Substitutions in an antibody Fv against a GntR family regulatory protein

The target is a GntR family regulatory protein from Streptosporangiales, or possibly one domain of it: MAVTDAIDHDAPTPVYKQLAAILRRRIEAGDLVGRLPAEADLMEIYGLGRDSVRKGLTLLKEAGLIESVQGRGTFVVPPDQRPKGEPESSE

The starting Fv, numbered sequentially along each chain, is: VH: QVQLVQSGAEVKKPGASVKVSCKASGYTFTSSSINWMRQAPGQGLEWMGWIQLEDGRTTYADKFQGRVTFTLDTSISTAYMELSRLRSDDTAVYYCARLTIGPGMTDDDQAIWGQGTLVTVSS VL: DVVMTQSPLSLPVTLGQPASISCRSSQSLVDFVGRNWLHWYLQKPGQSPQLLIYLASNRLSGVPDRFSGSGSGTDFTLKISRVEAEDVGVYYCMQGFGPHITFGQGTKLEIK

Backbone model:
Amino acid sequence: MAVTDAIDHDAPTPVYKQLAAILRRRIEAGDLVGRLPAEADLMEIYGLGRDSVRKGLTLLKEAGLIESVQGRGTFVVPPDQRPKGEPESSE
Amino acid sequence: QVQLVQSGAEVKKPGASVKVSCKASGYTFTSSSINWMRQAPGQGLEWMGWIQLEDGRTTYADKFQGRVTFTLDTSISTAYMELSRLRSDDTAVYYCARLTIGPGMTDDDQAIWGQGTLVTVSS
Amino acid sequence: DVVMTQSPLSLPVTLGQPASISCRSSQSLVDFVGRNWLHWYLQKPGQSPQLLIYLASNRLSGVPDRFSGSGSGTDFTLKISRVEAEDVGVYYCMQGFGPHITFGQGTKLEIK
């Protein structure tokens, strides 16, 4: 198992933005499909608190990359159902 | 004691619409999603989509997109499935279900299915 | 959508003998942490489907231990070690890996 993406607590970028970037890269590359890990799994894997995980997931949801279904989990939006417009119009 | 109780059988003509109700009891209605399935006579189960009870968001299976609508009336803990432009091959038993299935599942978290509603489409 | 393929579609079995049902998915059902999102249902005659096995191998409380599930990735098996009369019905595999649920075609188990 190779270390490919990791949270850097010493970096100026907030950890929730780092998490969102890691997961976005995996989603866009097709390495992460179907079911996204639960919040508790992400907390354990990345060593993050619940609030940071939730903020990171909110960014992905706002970008149209994931969808949460209460009682079933969180899912990666299929590529043909993702927004096609400006992927980064943020400031 | 969680239960999903569906409305009674319906007979419809081609071109009409049908609306099946699914009333929940024994739990907080806003805590999960309701899935809709159907089963034609002698055939297998077919997923039609779901509706999230907290905010009413829906996902429809591609086959039914444009013909099916899921709605909620949270004041009476009831979900609805409406299928329009009915054809004879829409004759089926329609089920609603809570499909909360995951790690650490308990008896109280079991998947709960309604009893089914027969919809017959004939001229 | 994920296509679920069951075999056999018809399974006549002598009482007391073992039975085995296969389910194959068109895509892997393994999540990021290694769980397989494949479930088995039994629909007895005239009844709604009931869950037997969840996450490939976990027997729901109250399900007899003669039922067992196994497999990973794309290939899954439900086994009944000794078939009883009450086991008659149609068995379905169901995937919950993606946002769209899909079922196998069903396997009708009958006592011959």
């Amino acid at each position: 198992m190779a270390v490919t993406d990791a949270i850097d607590h010493d970096a100026p970028t907030p950890v929730y933005k780092q998490l969102a970037a890691i997961l976005r890269r995996r989603i866009e590359a097709g390495d992460l499909v179907g079911r996204l890990p639960a919040e508790a799994d992400l907390m354990e894997i990345y060593g993050l608190g619940r609030d940071s995980v939730r903020k990171g997931l909110t960014l992905l949801k706002e970008a149209g990359l994931i969808e949460s279904v209460q009682g079933r989990g969180t899912f990666v939006v299929p590529p043909d159902q993702r927004p096609k417009g400006e992927p980064e119009s943020s400031e | 004691q969680v239960q999903l109780v569906q409305s009674g059988a319906e007979v419809k003509k081609p071109g009409a619409s049908v609306k099946v109700s699914c009333k929940a009891s024994g739990y907080t209605f806003t805590s999960s999603s309701i899935n809709w399935m159907r089963q034609a006579p002698g055939q297998g189960l077919e997923w039609m989509g779901w509706i999230q009870l907290e905010d009413g968001r829906t996902t429809y299976a591609d086959k039914f997109q444009g013909r099916v609508t899921f709605t909620l009336d949270t004041s009476i803990s009831t979900a609805y499935m409406e299928l329009s432009r009915l054809r004879s091959d829409d004759t089926a038993v329609y089920y609603c279900a809570r499909l909360t299935i995951g790690p650490g599942m308990t008896d109280d978290d079991q998947a709960i299915w309604g009893q089914g509603t027969l919809v017959t489409v004939s001229s | 959508d994920v296509v679920m393929t069951q075999s056999p579609l018809s399974l006549p079995v002598t009482l007391g003998q073992p039975a085995s049902i296969s389910c194959r998915s068109s895509q892997s059902l393994v999540d990021f942490v290694g769980r397989n999102w494949l479930h088995w249902y039994l629909q007895k005659p005239g009844q709604s489907p009931q869950l037997l096995i969840y996450l490939a191998s976990n027997r729901l409380s109250g399900v007899p231990d003669r039922f067992s599930g196994s497999g990973s990735g794309t290939d899954f098996t439900l086994k009944i070690s000794r078939v009883e009369a009450e086991d008659v019905g149609v068995y379905y595999c169901m995937q919950g890996f993606g946002p769209h649920i899909t079922f196998g075609q069903g396997t009708k188990l009958e006592i011959k």

All structures and binding effects described here are predicted by computation, and none is measured in the laboratory.

The first trial combines light F32→M with light P99→A, and the result is a better predicted binder. The phenylalanine lies against target R26, P37 and I45, whereas the flexible methionine keeps P37 and settles against target L32 and Y46. Alanine preserves both of the proline's interactions, a backbone hydrogen bond to target R72 and packing on target F75. Neither substitution can be credited alone, and both pass into the incumbent, the best design so far.

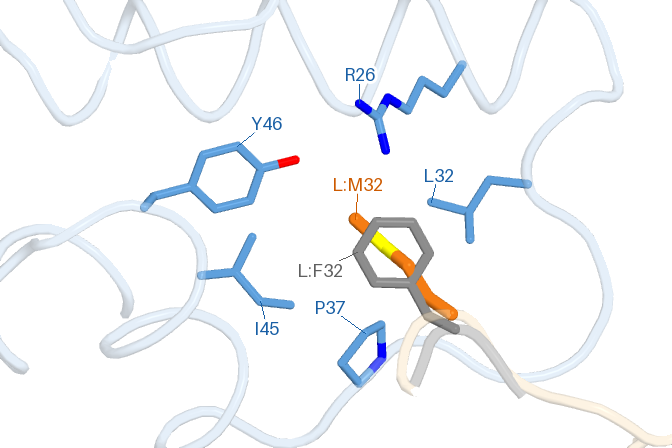
Light F32→M near target R26, L32, P37, I45 and Y46, with the old side chain gray, the new one orange and target residues blue. Dashes in these pictures mark polar contacts in a single prediction; the text follows the consensus of the predictions, so the two can differ.

Heavy T100→L together with light R35→N is inferior by the score, so the incumbent stands. Heavy T100 only grazes target G71, but light R35 forms a salt bridge with target D41, which a neutral asparagine cannot reproduce. That loss is a plausible cause, although the variant has no reliable modelled pose to inspect.

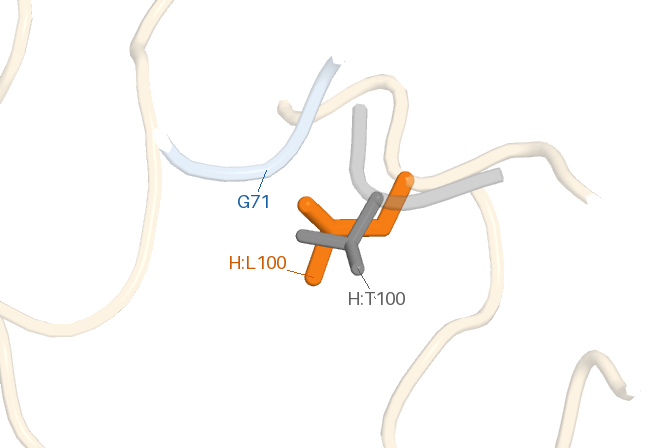
Heavy T100→L beside target G71.

Pairing light R35→Y with light F97→V gives a far poorer predicted binder, which is set aside. Tyrosine removes the charge facing target D41, and valine shortens a side chain that rests on target V33, G34 and R35. The complex cannot be modelled with confidence, so damage to either interaction is an inference.

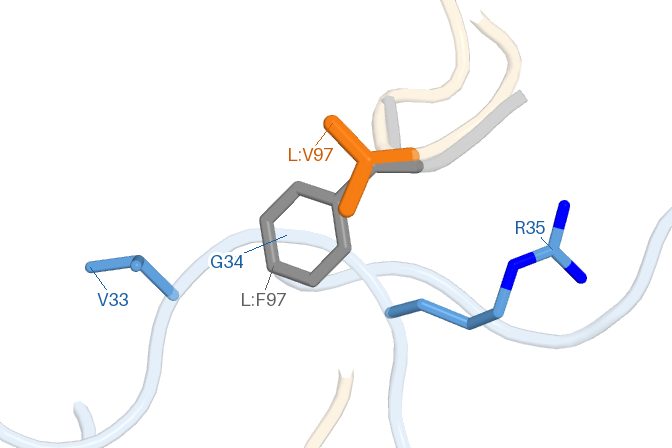
Light F97→V with target V33, G34 and R35.

Light G98→F, made alone, is computed to be strongly favorable and joins the incumbent. Glycine offers just a backbone hydrogen bond to target R72. Phenylalanine keeps it and lays a ring against target V33 and G34, while neighboring light F97 regains a main-chain hydrogen bond with target R35 that the starting design has. The ring probably fills unused space and helps seat CDR-L3.

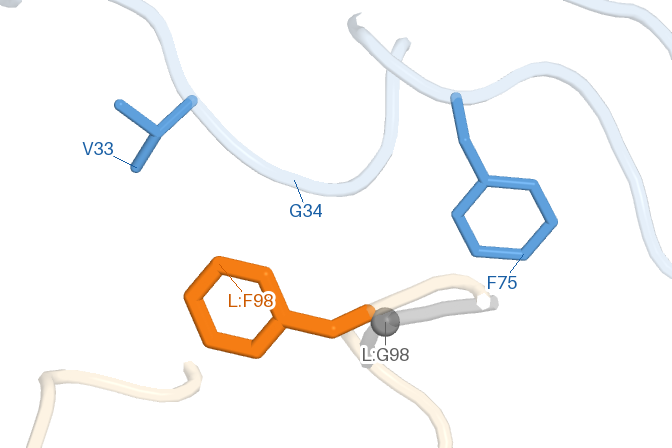
Light G98→F near target V33, G34 and F75.

With heavy E54→S and light M32→Q, the design is inferior by the score, and neither is kept. Serine still hydrogen-bonds to target Q70 but lacks the glutamate's packing there. Glutamine retains target L32 and P37 while losing Y46. A polar amide may suit this hydrophobic patch less well than methionine does, though this trial alone cannot separate the two effects.

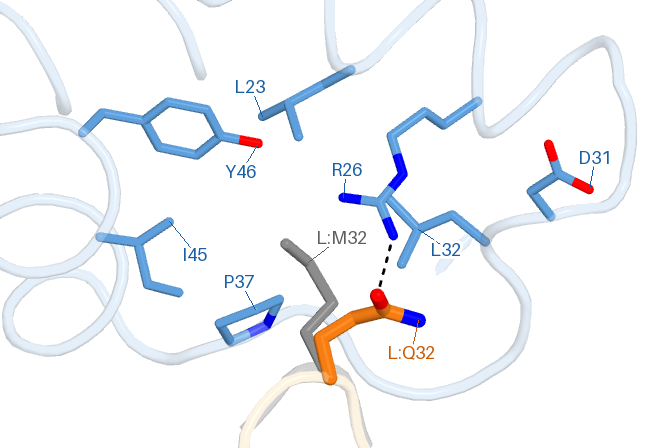
Light M32→Q among target L23, R26, D31, L32, P37, I45 and Y46.

Light G96→Y plus light F97→N is computed to be strongly unfavorable. Tyrosine keeps the backbone hydrogen bond to target R35 and both bonds to and leans on target R72, and heavy T30 picks up a backbone bond to target Q70. Asparagine holds the main-chain bond with target R35 but gives up all the ring's packing on target V33, G34 and R35. That loss may outweigh the added contacts, and the incumbent is unchanged.

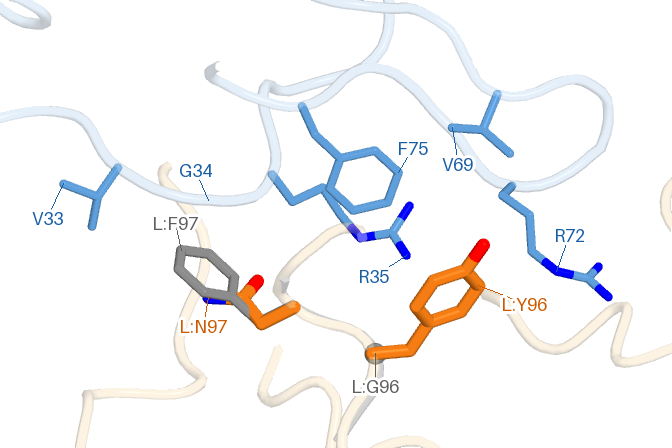
Light G96→Y and F97→N with target V33, G34, R35, V69, R72 and F75.

The next trial, light D31→N with light F97→T, is far inferior by the score and is dropped. Light D31 has only a marginal contact with target R35, and the amide removes its complementary charge. Threonine is presumably too small and polar to cover target V33, G34 and R35 as phenylalanine does. No dependable pose emerges to show which matters more.

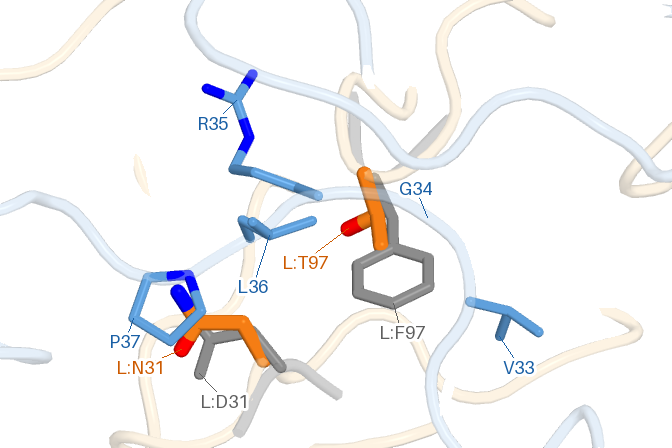
Light F97→T and D31→N near target V33, G34, R35, L36 and P37.

Heavy E54→S by itself is about level with the incumbent by the score and is not adopted. As before, the hydrogen bond to target Q70 survives and the packing goes, so the glutamate's length and charge appear dispensable. This points to light M32→Q as the likely source of the earlier pair's decline.

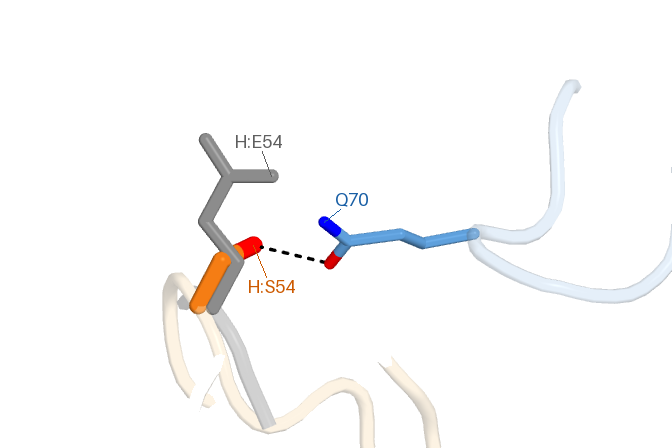
Heavy E54→S beside target Q70.

Combining light R35→D and light F97→M yields a poorer predicted binder, leaving the incumbent in place. Aspartate, like-charged with target D41, loses the salt bridge and finds no lasting contact. Methionine keeps the packing on target G34 and R35 and the main-chain bond, but no longer reaches target V33. Light G96 also loses a backbone hydrogen bond to target R72. Any of these losses could contribute.

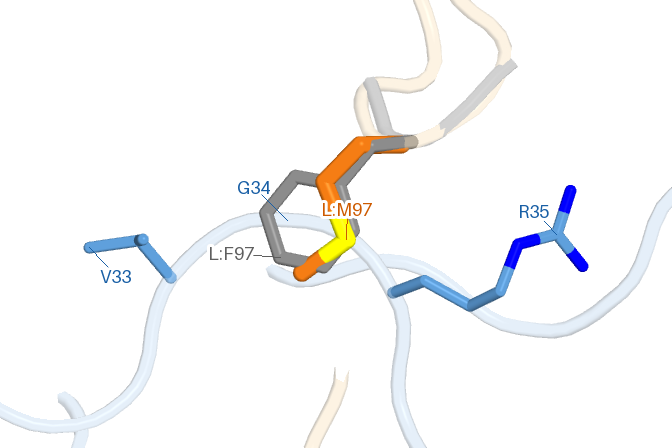
Light F97→M with target V33, G34 and R35.

Heavy S32→A is computed to be roughly neutral, and serine stays. Either residue merely brushes target Q70, which suggests that the hydroxyl does little for the interface.

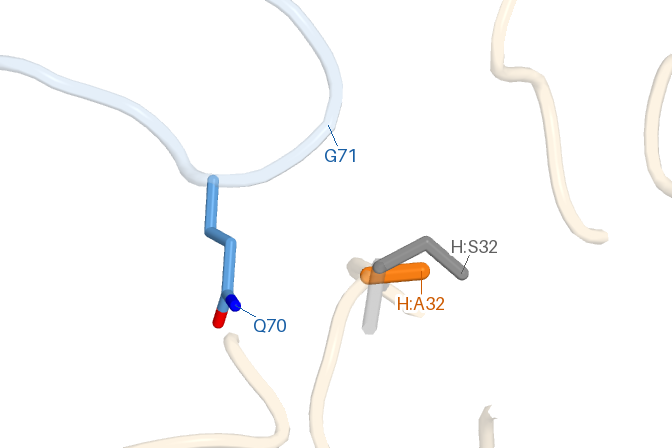
Heavy S32→A near target Q70 and G71.

Heavy S32→G with heavy Q52→L makes a much poorer predicted binder and goes no further. Leucine still lies against target V69, but it cannot replace the glutamine's hydrogen bond to the backbone of target Q70. Glycine makes only glancing contact with target Q70 and G71. An unsatisfied target backbone group is a reasonable explanation, though glycine might also loosen CDR-H1 in a way alanine does not.

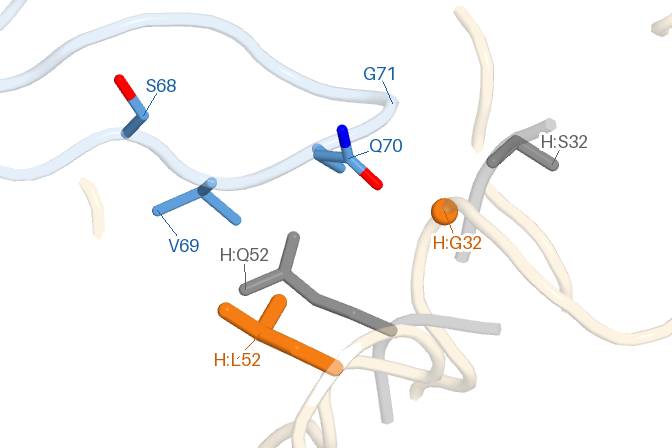
Heavy Q52→L and S32→G with target S68, V69, Q70 and G71.

For heavy T30→S, the score is essentially unchanged, and the incumbent keeps threonine. A faint contact with target Q70 becomes a backbone hydrogen bond, yet no clear benefit follows. An extra bond in a model need not improve the prediction.

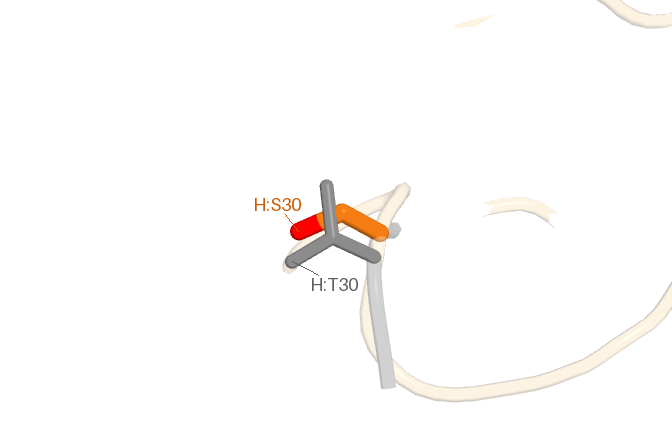
Heavy T30→S, with no target residue near enough to draw.

Heavy L53→P together with light H100→Y is superior by the score, and both enter the incumbent. Neither old residue touches the target consistently, and the new ones only skim it, proline at target Q70 and tyrosine at target R72. The clearer changes are nearby: heavy T30 and S33 gain backbone hydrogen bonds with target Q70, and heavy T100 closes onto target G71. Proline may stiffen CDR-H2 and help settle adjacent loops, but its share cannot be separated from the tyrosine's.

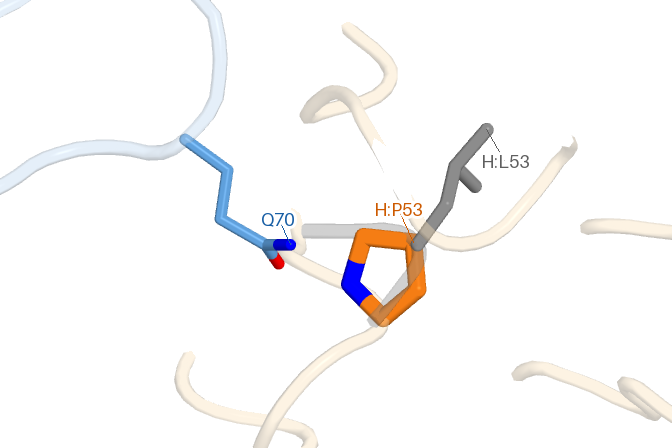
Heavy L53→P beside target Q70.

Heavy L99→F leaves predicted binding about where it was and is not carried forward. Both side chains sit at the fringe of target G71 and R72, so the larger ring apparently finds no useful additional surface.

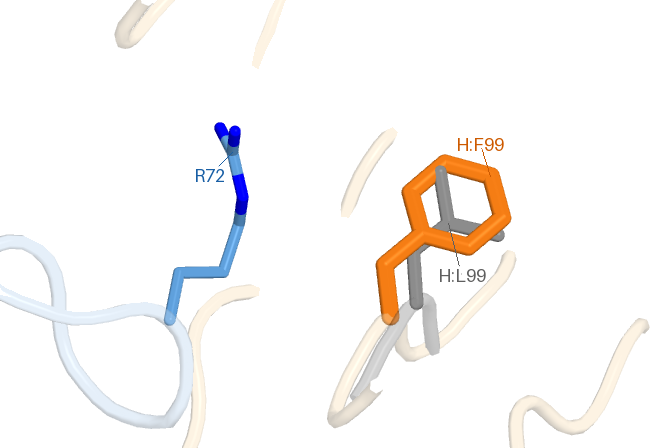
Heavy L99→F near target R72.

Light F97→W is computed to be unfavorable, so phenylalanine remains. Tryptophan covers the same target V33, G34 and R35 and keeps the main-chain hydrogen bond, so the contacts do not explain the decline. The bulkier indole may simply fit less comfortably.

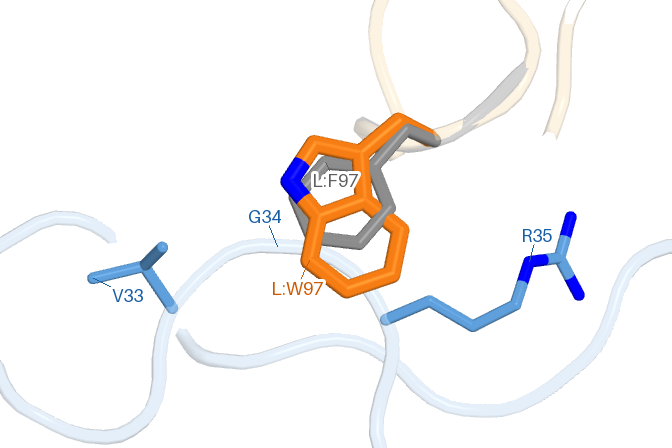
Light F97→W with target V33, G34 and R35.

Light V33→A with light R35→K is about equal to the incumbent by the score and does not replace it. Lysine maintains the salt bridge with target D41. Alanine also stays against D41 while trading target I45 for P37, and light M32 gains contact with target L23. Every pair that removes the positive charge at light 35 fares worse, so charge may matter more than the particular side chain, although no trial changes this position alone.

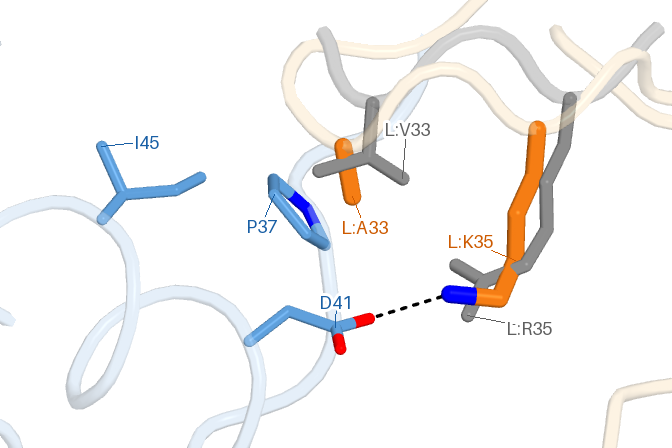
Light V33→A and R35→K near target P37, D41 and I45.

Light G96→A is neither a better nor a poorer predicted binder to any clear degree, and glycine is retained. The backbone hydrogen bond to target R35 persists, and the methyl group seems to be accommodated without adding anything.

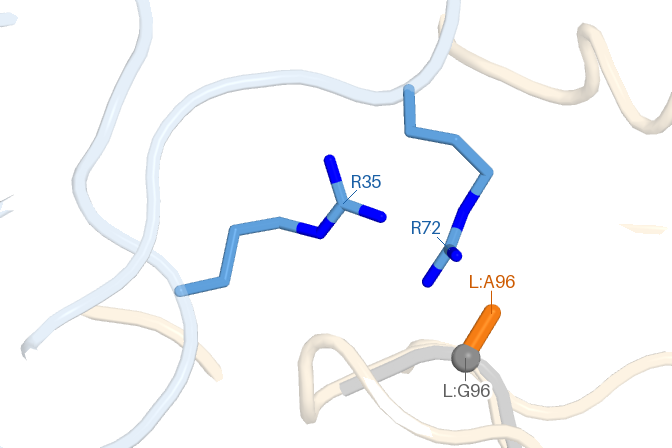
Light G96→A with target R35 and R72.

Light D31→R is far inferior by the score and is rejected. The aspartate hardly contacts target R35, but reversing its charge puts a long cation near that arginine. Repulsion or a disturbed CDR-L1 could be responsible, though the modelled complex is too uncertain to tell.

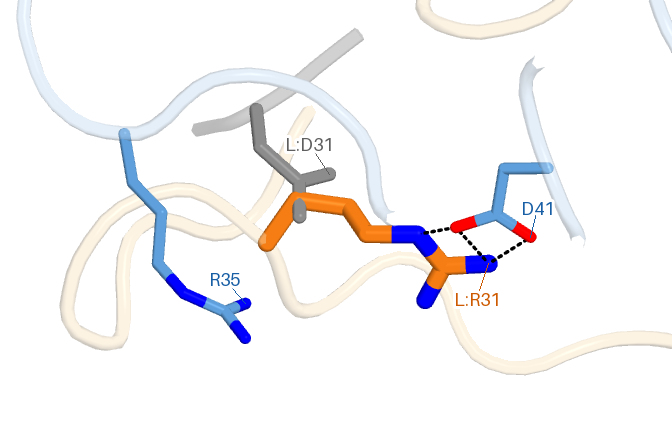
Light D31→R near target R35 and D41.

The best design overall carries heavy L53→P and light F32→M, G98→F, P99→A and H100→Y. It is a far better predicted binder than the start, with a confidently modelled interface, and its sequence is: VH: QVQLVQSGAEVKKPGASVKVSCKASGYTFTSSSINWMRQAPGQGLEWMGWIQPEDGRTTYADKFQGRVTFTLDTSISTAYMELSRLRSDDTAVYYCARLTIGPGMTDDDQAIWGQGTLVTVSS VL: DVVMTQSPLSLPVTLGQPASISCRSSQSLVDMVGRNWLHWYLQKPGQSPQLLIYLASNRLSGVPDRFSGSGSGTDFTLKISRVEAEDVGVYYCMQGFFAYITFGQGTKLEIK

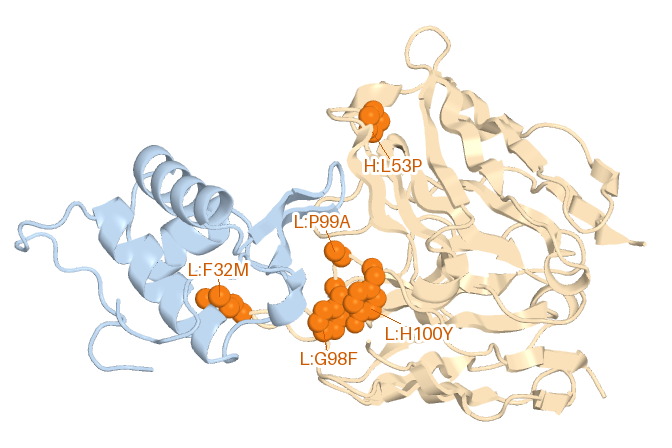
The final complex, with the target pale blue, the binder pale orange and side chains that differ from the start as orange spheres.

Against this target, the predictions favor a CDR-L3 that combines aromatic packing with backbone hydrogen bonds. Phenylalanines at light 97 and 98 together cover target V33, G34 and R35, while the main chain from light 96 to 99 engages target R35 and R72. Light F98 gives the clearest gain from a single substitution. At light 97, tryptophan is computed to be unfavorable, as is every pair containing a smaller or more polar replacement.

In CDR-L1, they favor a flexible hydrophobic residue at light 32 against target L32 and P37, a positive charge at light 35 opposite target D41, and aspartate at light 31. Arginine at light 31 is best avoided, and probably glutamine at light 32.

On the heavy chain, the preferred models surround target Q70 with hydrogen bonds, keeping the amide of heavy Q52 and including heavy P53 along with light Y100. Heavy 30, 32, 54 and 99 each tolerate the single substitution tried, without clear gain. Heavy W50 on target V69, heavy R57 paired with target E67, light W37 on target R35 and light I101 on target R72 are present at both start and finish, but their side-chain requirements are untested.